# Side-chain replacements in a nanobody against aspartate 1-decarboxylase

A tyrosine on a loop of bacterial aspartate 1-decarboxylase was the landmark of this binding site, offering both an aromatic ring for packing and a hydroxyl for hydrogen bonding. The binder designed against the site was a 118-residue nanobody. Nothing here was measured by experiment; structures and binding effects alike were computational predictions.

Target sequence: MQEFMLKAKLHRATITHAELSYEGSLSIDQELMAAVGLREFERIHIYNINNGERFETYAIKAPGGSGTVGLNGAAARKGMVGDLIIIVSYCLVDAADLANYRPQIALLGSNNRIKEMIAG

Starting nanobody: QVKLEESGGGLVQAGGSLRLSCAASGRTSSIVFSGWFRQTPGKERELVAAIWSSGGTTHYADSVKGRFTISRDNAKSTVYLQMNSLKPEDTAVYYCAAWDPRSLKDYWGPGTQVTVSS

Computed backbone of the complex, before any changes:
Amino acid sequence: MQEFMLKAKLHRATITHAELSYEGSLSIDQELMAAVGLREFERIHIYNINNGERFETYAIKAPGGSGTVGLNGAAARKGMVGDLIIIVSYCLVDAADLANYRPQIALLGSNNRIKEMIAG
Amino acid sequence: QVKLEESGGGLVQAGGSLRLSCAASGRTSSIVFSGWFRQTPGKERELVAAIWSSGGTTHYADSVKGRFTISRDNAKSTVYLQMNSLKPEDTAVYYCAAWDPRSLKDYWGPGTQVTVSS
Repeated sequence: MQEFMLKAKLHRATITHAELSYEGSLSIDQELMAAVGLREFERIHIYNINNGERFETYAIKAPGGSGTVGLNGAAARKGMVGDLIIIVSYCLVDAADLANYRPQIALLGSNNRIKEMIAG
Repeated sequence: QVKLEESGGGLVQAGGSLRLSCAASGRTSSIVFSGWFRQTPGKERELVAAIWSSGGTTHYADSVKGRFTISRDNAKSTVYLQMNSLKPEDTAVYYCAAWDPRSLKDYWGPGTQVTVSS
């Protein structure tokens, strides 16, 4: 039996751009992606703290260290620059492996820098 | 398809000022992010200042807040970094960077040396 588990979380990211004319995706600073094990083109879920919107899209890499978290395409209708969002991904884990399973979670602060890695 | 070129670096006394310029040429209309990074030998590069085209959002490293200002002249496709109250700790090679989400490619200039003497 497999369980559907939280895999990765970037908590309280600040939207830095919103570009309606681009293909739908969320741009994410690749150092942030690496810190929580997110992969380019991975399905992600976005929860907007400011307006309550929830949607899914896929991740694309933005330059490492830039602090970029950006709404592209249709996602730009779901938030605005300055909004705080939660970025999550989920995965299937065999029930036999759950005892040692830990998701990778980062809390973000100013300039989308990692403030704290949270032990799951 | 985007070329970046920095200018304005050099030697300056502590407390002094420099203005760096980053001229972009080529297909610049879709650039979303522009920024300045710096690097000293043996260390990873760090973001100094960033500006995003939508909304005019800016970010600054804590070590330069209140001393450095990033700005953009879209008509000239040029990004500036005004560096005031310079300290010896600001000594580094400064790189201009730009990014376009449609190309999935980041662009970097060759870098300009800034040296702050005590």

Residues were numbered sequentially along each chain, without an antibody numbering scheme. In the starting model, the binder's CDR1 and CDR3 loops met at that tyrosine, target Tyr22. CDR2 lay against target Thr16, Ala18, Thr68 and Asn111, while CDR3 also covered target Ile60 and Pro63. This design was the initial running best, and each candidate was built from and compared with the running best at that point.

## p.Trp52Lys and p.Ser54Thr

In CDR2, Trp52 packed against target Thr16 and hydrogen-bonded to it and to target Thr68, while binder Ser54 bonded to the backbone of target Ala18. In short, this pair likely gave far worse binding.

The candidate could not be placed reliably on the target. Exchanging a rigid indole for a flexible, charged chain was a plausible cause, although the effects of the two replacements could not be separated.

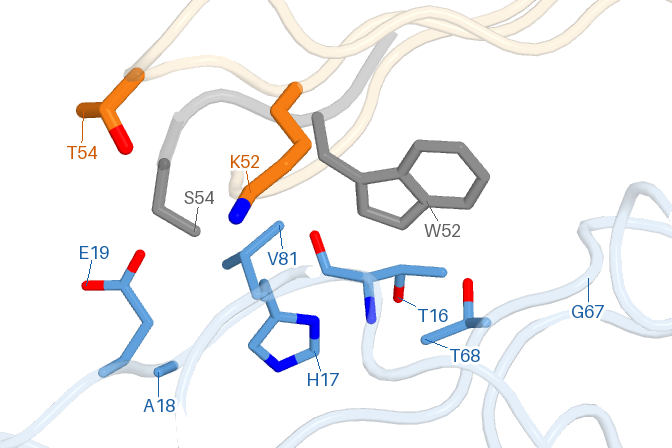
The p.Trp52Lys and p.Ser54Thr variant laid onto the earlier pose near target Thr16, Ala18 and Thr68, with old side chains gray, new ones orange and target residues blue. In every panel, a dashed line is a polar contact in that particular model; the text follows the consensus of the predictions, so the two can differ.

## p.Pro101Ser

Pro101 in CDR3 rested against target Tyr22. Binding after p.Pro101Ser was predicted to be far weaker.

No dependable arrangement of the complex emerged. Small, polar serine probably offered too little hydrocarbon surface to the tyrosine ring.

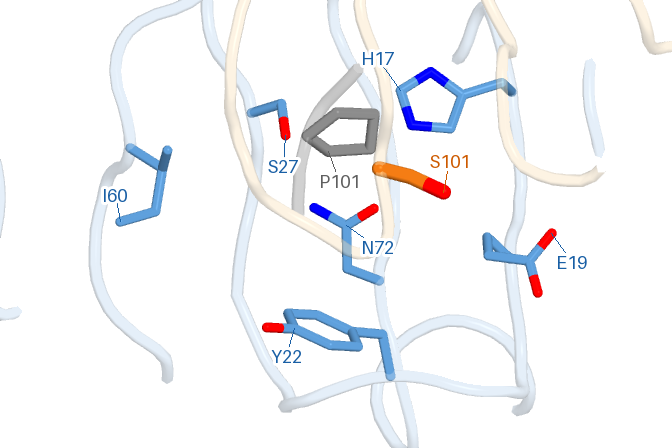
The p.Pro101Ser replacement with target Glu19, Tyr22 and Asn72.

## p.Trp52Gln

This candidate changed only Trp52, the CDR2 partner of target Thr16 and Thr68. With p.Trp52Gln installed, the nanobody was expected to prove a greatly inferior binder.

Its position on the target became uncertain. Glutamine can donate a hydrogen bond as tryptophan does, which suggested that the broad ring itself mattered.

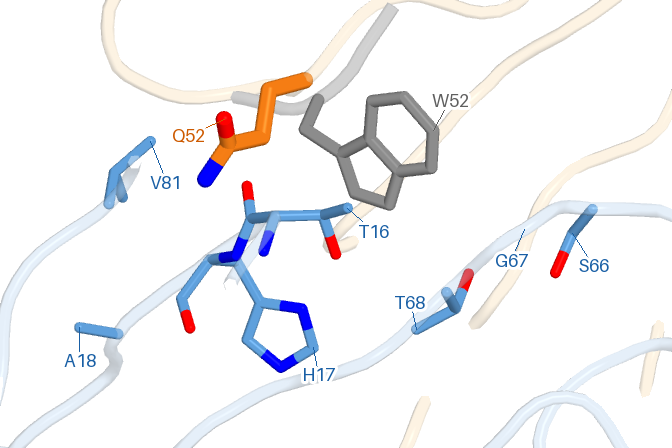
The p.Trp52Gln variant laid onto the earlier pose beside target Thr16, His17 and Thr68.

## p.Ala50Asn and p.Ser53Tyr

Within CDR2, Ala50 had no steady contact with the target, and Ser53 only grazed target Glu19. Predicted binding by the double variant trailed far behind that of the running best.

The model gave no trustworthy pose, and the sparse original contacts did not explain the loss. Either larger side chain might have crowded the loop.

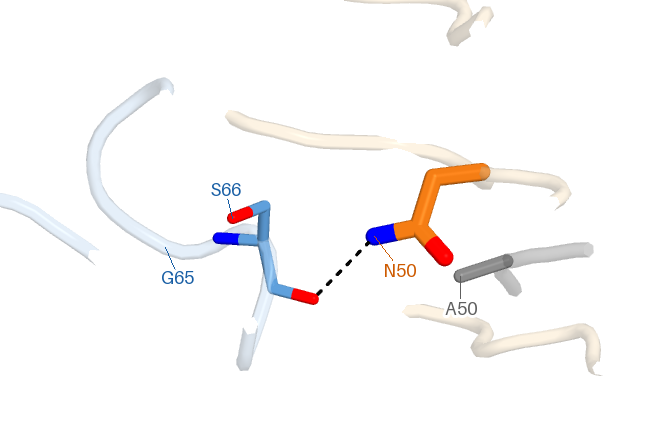
The p.Ala50Asn replacement near target Gly65 and Ser66.

## p.Trp99Tyr

Trp99 in CDR3 spread across target His17, Ser27, Ala62 and Pro63. When p.Trp99Tyr was applied, contact with the target was predicted to weaken sharply.

No convincing complex was found. Aromatic character alone seemed insufficient, perhaps because a single ring could not span the patch covered by the indole.

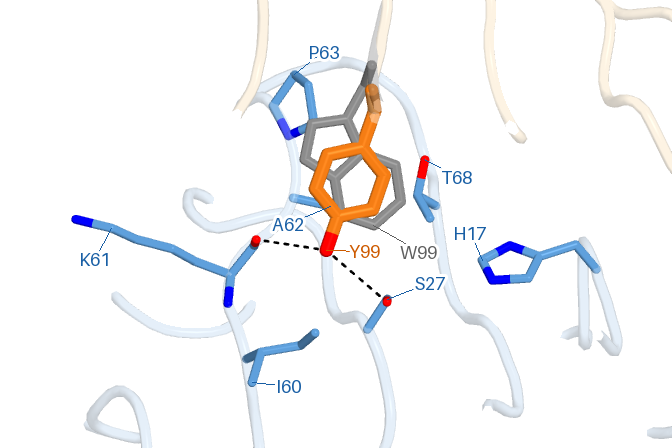
The p.Trp99Tyr replacement among target His17, Ser27, Ala62 and Pro63.

## p.Ser54Ala

This replacement removed the hydroxyl of Ser54, the CDR2 residue bonded to the backbone of target Ala18. The prediction, in brief, was much worse binding.

The candidate had no well-defined placement. A side chain with no polar group may have been a poor neighbor for the target's polar backbone.

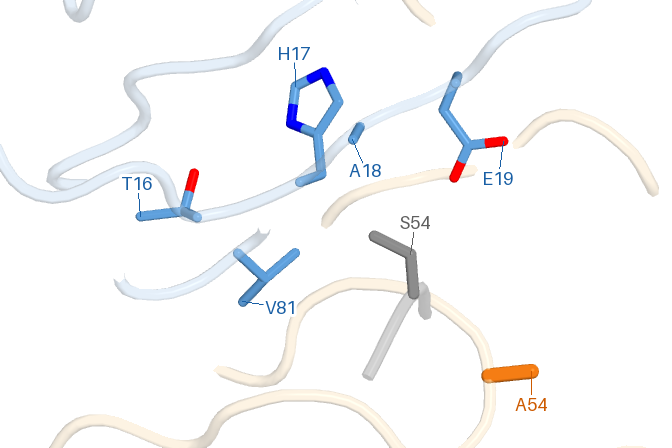
The p.Ser54Ala variant laid onto the earlier pose near target His17, Ala18 and Glu19.

## p.Leu104Arg

Leu104 in CDR3 made a hydrophobic contact with target Ile60. Computed binding after p.Leu104Arg was far stronger, and this candidate became the running best.

Arg104 kept the contact with target Ile60, added packing against target Phe41 and formed a salt bridge with target Glu40. Arginine probably suited this mixed patch because its hydrocarbon stem could stand in for leucine while its charged tip reached an acidic neighbor.

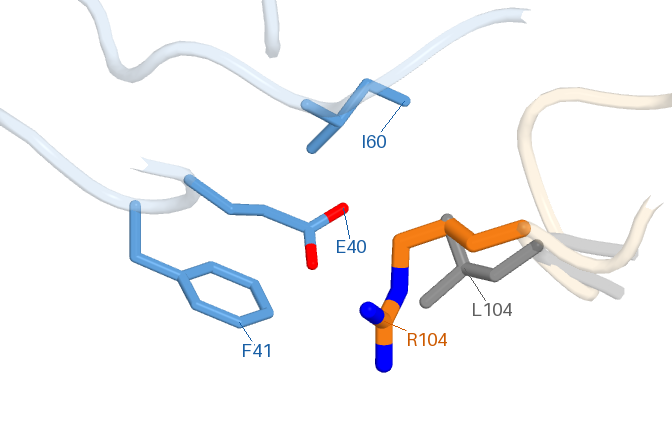
The p.Leu104Arg replacement with target Glu40, Phe41 and Ile60.

## p.Trp52Leu and p.His59Ser

Binder Trp52 now lay against target Thr16, His17, Ser66 and Thr68, hydrogen-bonding to the last. His59, also in CDR2, touched target Asn111. With both replacements installed, the nanobody was expected to be a far poorer binder.

No reliable binding geometry remained. Leucine lacks both the flat face and the hydrogen-bond donor of tryptophan, a likely handicap, but shortening binder residue 59 could also have contributed.

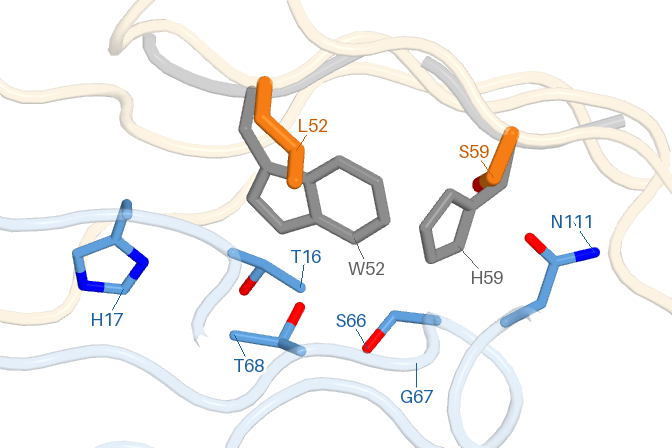
The p.Trp52Leu and p.His59Ser replacements with target Thr16, His17, Thr68 and Asn111.

## p.Phe33Leu

Phe33 in CDR1 leaned on target Ser66. Modelled binding by the p.Phe33Leu variant fell short of that of the running best.

Leu33 touched target Pro63 instead. Binder His59 gained a bond to the backbone of target Ser66 and contact with target Gly67, and binder Trp99 traded target Ile60 for target His17. Meanwhile, binder Trp52 lost its bond to target Thr68, and binder Asp106 left target Pro63. The phenyl ring may therefore have helped keep the surrounding interface aligned.

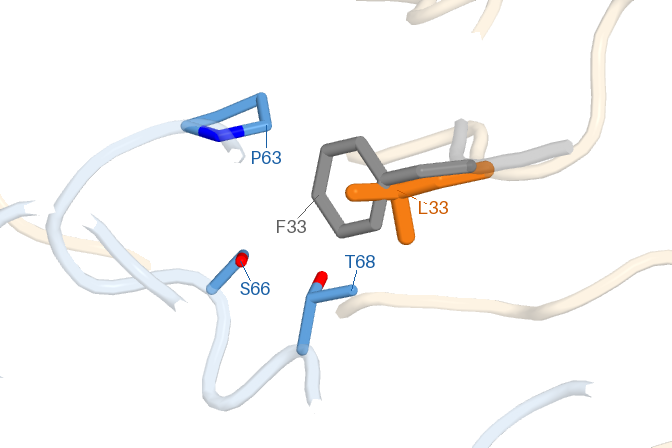
The p.Phe33Leu replacement with target Pro63, Ser66 and Thr68.

## p.Val32Lys

Val32 in CDR1 nestled among target His17, Glu19 and Tyr22. When p.Val32Lys was applied, the hold on the target was expected to weaken greatly.

The complex could not be modelled with confidence. Although target Glu19 offered an opposite charge, the space apparently suited a compact, nonpolar side chain better than a long lysine.

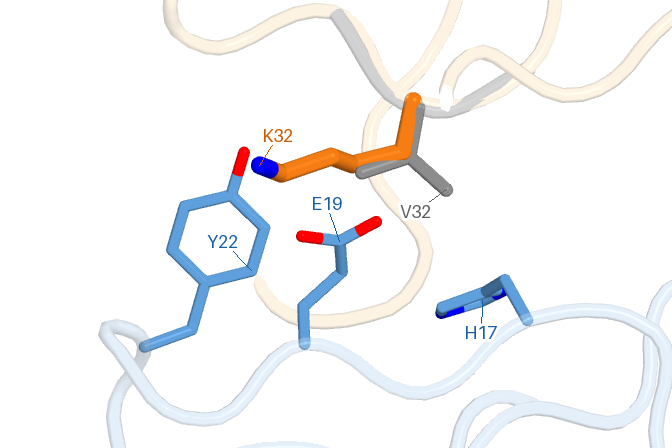
The p.Val32Lys variant laid onto the earlier pose among target His17, Glu19 and Tyr22.

## p.Asp106Glu

Asp106 in CDR3 sat against target Pro63. Put briefly, p.Asp106Glu gave better predicted binding, and it joined p.Leu104Arg in the running best.

Glu106 retained that contact and hydrogen-bonded to target Gln30. Elsewhere, framework Phe37 regained contact with target Gly65, as did binder Trp99 with target His17. The extra methylene group probably let the same charge reach a partner beyond the range of aspartate.

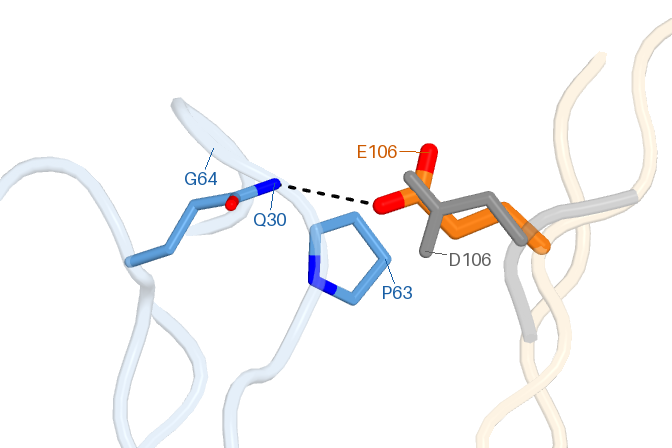
The p.Asp106Glu replacement with target Gln30, Pro63 and Gly64.

## p.Trp52Gln revisited

In the updated running best, binder Trp52 covered target Thr16, His17 and Thr68 and hydrogen-bonded to both threonines. With glutamine installed, the nanobody was again predicted to be a greatly inferior binder.

This time the contacts could be read. Gln52 touched target Thr16 and bonded to target Thr68 and the backbone of target Ser66. Binder Phe33, Leu47 and His59 picked up target Pro63, Gly65 and Arg113, respectively. However, binder Ser53 and Ser54 lost their bonds to target Glu19 and Ala18, and binder Phe37 left target Gly65. The indole thus appeared both to cover the target and to position the neighboring serines.

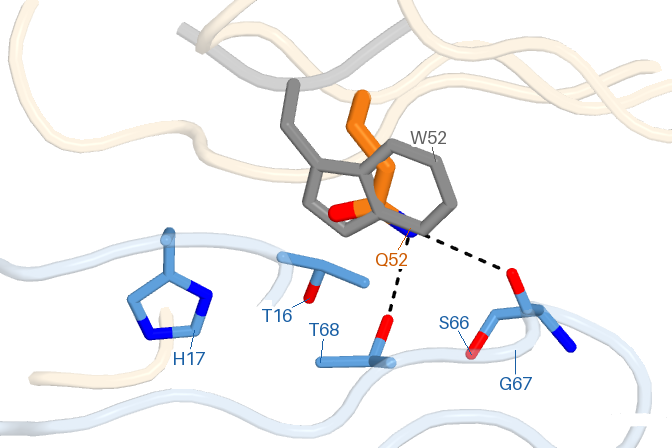
The p.Trp52Gln replacement with target Thr16, His17, Ser66 and Thr68.

## p.Thr57Val and p.Pro101Leu

Thr57 in CDR2 only brushed target Thr16 and Val81, while Pro101 in CDR3 still rested on target Tyr22. Predicted binding by this variant surpassed that of the running best, and both replacements were carried forward.

Val57 packed against target Val81, and Leu101 reached target Glu19, Tyr22 and Asn72. Binder Ser30 exchanged its backbone hydrogen bond to target Tyr22 for packing, binder Val32 left that ring, and binder Trp99 left target His17. Both replacements added nonpolar surface, a plausible source of the gain, but neither could be credited alone.

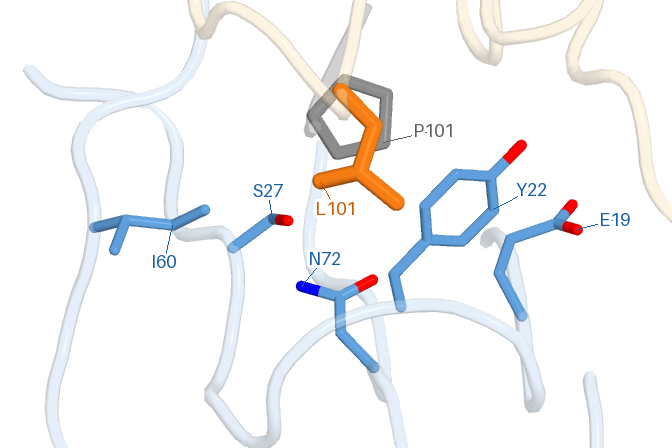
The p.Pro101Leu replacement with target Glu19, Tyr22 and Asn72.

## p.Leu101Arg

The new Leu101 of CDR3 lay against target Glu19, Tyr22 and Asn72. When p.Leu101Arg was applied, association with the target was predicted to weaken severely.

Arg101 touched target Tyr22 and Asn72 and hydrogen-bonded to the target's Ser25, Asn72 and Glu23 backbone. Yet binder Val32, Phe37 and Trp99 lost their packing against target Glu19, Gly65 and Ile60, respectively. Together with the serine result, this suggested that position 101 needed a nonpolar fit for which hydrogen bonds could not compensate.

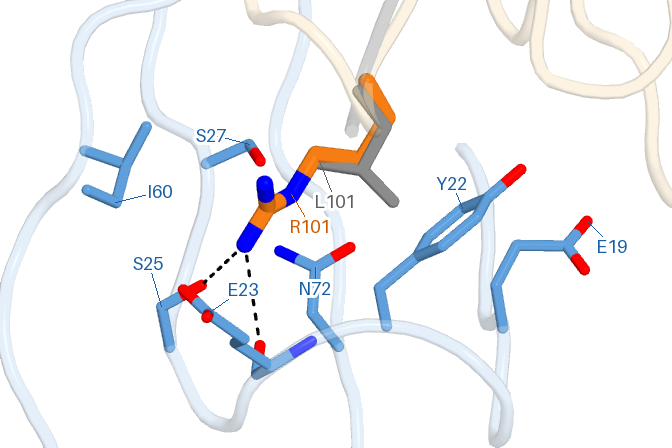
The p.Leu101Arg replacement with target Tyr22, Glu23, Ser25 and Asn72.

## p.Ser54Asn

Ser54 in CDR2 now touched target His17 and bonded to the target's Glu19 and Ala18 backbone. In short, binding was predicted to be about the same, and the running best kept its serine.

Asn54 only skimmed target His17, Ala18, Glu19 and Val81, so the contacts did not explain the tolerance. Asparagine remained polar, unlike alanine, but it was also tried in a different background.

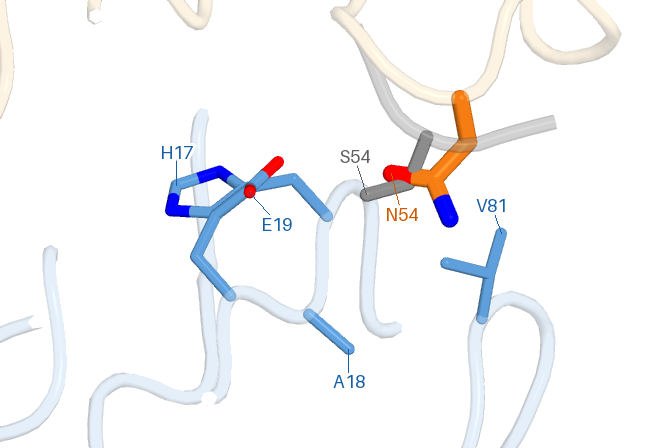
The p.Ser54Asn replacement with target His17, Ala18, Glu19 and Val81.

## p.Phe33Tyr and p.His59Tyr

Phe33 in CDR1 contacted target Ser66, and His59 in CDR2 contacted target Asn111. The computed verdict on this pair was far worse binding.

Each tyrosine kept its predecessor's partner, but binder Phe37, Trp52 and Ser54 lost contact with target Gly65, Gly67 and His17, respectively. Added bulk at either position may have kept the surfaces from settling together.

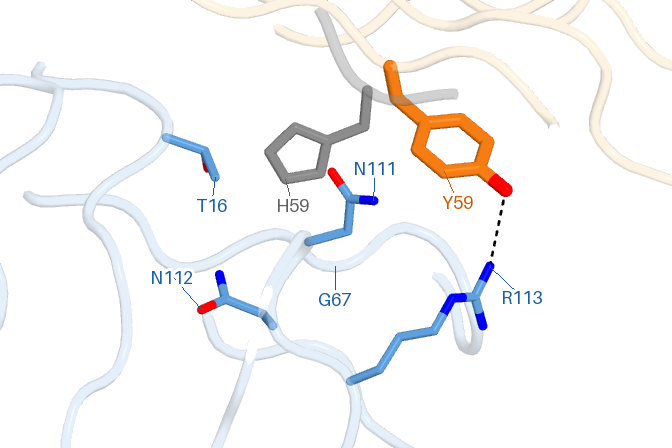
The p.His59Tyr replacement with target Gly67, Asn111 and Arg113.

## p.Ser53Tyr and p.Val57His

In CDR2, Ser53 hydrogen-bonded to target Glu19, and Val57 met target Val81. Binding after these replacements was predicted to be weaker, and neither was kept.

His57 lay against target Thr16 and Val81, but Tyr53 found no lasting partner. Binder Val32 also lost target His17, and binder Trp52 lost target Gly67. Tyr53 had now appeared in two poorer candidates, hinting that a small residue fitted better, although it was never tested alone.

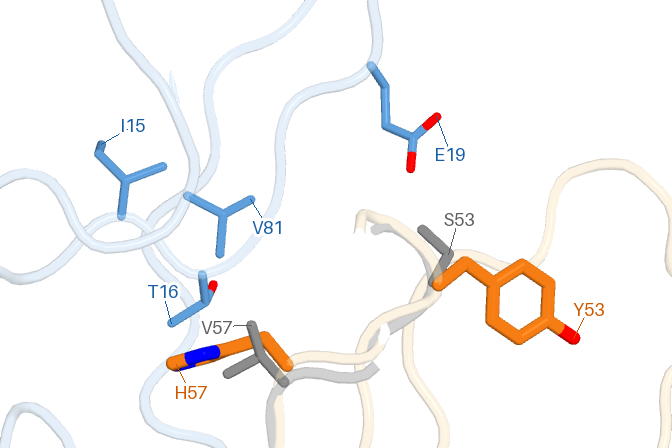
The p.Val57His and p.Ser53Tyr replacements with target Thr16, Glu19 and Val81.

## The resulting nanobody

The best design overall combined p.Thr57Val, p.Pro101Leu, p.Leu104Arg and p.Asp106Glu. Its interface was modelled with confidence, and its predicted binding was far better than at the start.

Final sequence: QVKLEESGGGLVQAGGSLRLSCAASGRTSSIVFSGWFRQTPGKERELVAAIWSSGGVTHYADSVKGRFTISRDNAKSTVYLQMNSLKPEDTAVYYCAAWDLRSRKEYWGPGTQVTVSS

In this model, framework Asp62 formed a salt bridge with target Arg113. Binder Arg104 still packed against target Phe41 and Ile60, but its salt bridge with target Glu40 was no longer seen, so its benefit could not safely be attributed to charge alone.

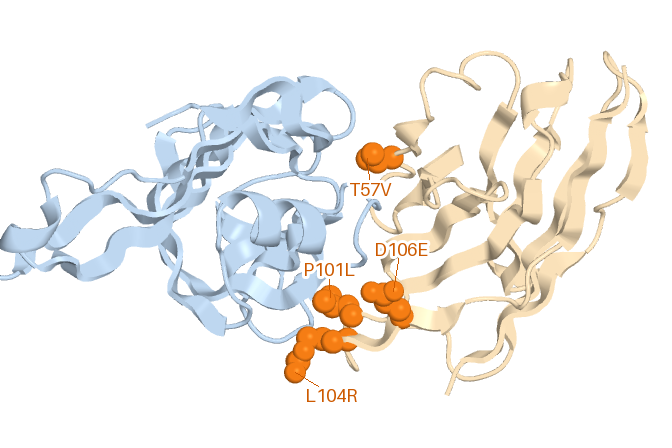
The whole final complex, with the target pale blue, the binder pale orange and side chains that differ from the start as orange spheres.

## What the target wanted from a binder

The predictions favored an interface carried by two binder tryptophans: Trp52 against target Thr16, His17 and Thr68, and Trp99 across target Ser27, Ile60, Ala62 and Pro63. Near target Glu19 and Tyr22 they favored nonpolar side chains, namely valine at binder position 32 and leucine at 101. That leucine arrived together with binder Val57, which faced target Val81.

Longer charged side chains were favored at two CDR3 positions: arginine at 104, over target Phe41 and Ile60, and glutamate at 106, reaching target Gln30. Small polar residues suited binder positions 53 and 54 beside target Ala18 and Glu19, with asparagine tolerated at 54. Binder Phe33 and His59 were best left as they were.

The predictions argued against shrinking either tryptophan, placing lysine at binder position 32, making 101 polar or charged, or reducing 54 to alanine. Paired replacements also cautioned against extra bulk at 33, 50, 53 and 59. New hydrogen bonds were favored when the existing packing survived, and were a poor exchange when it did not.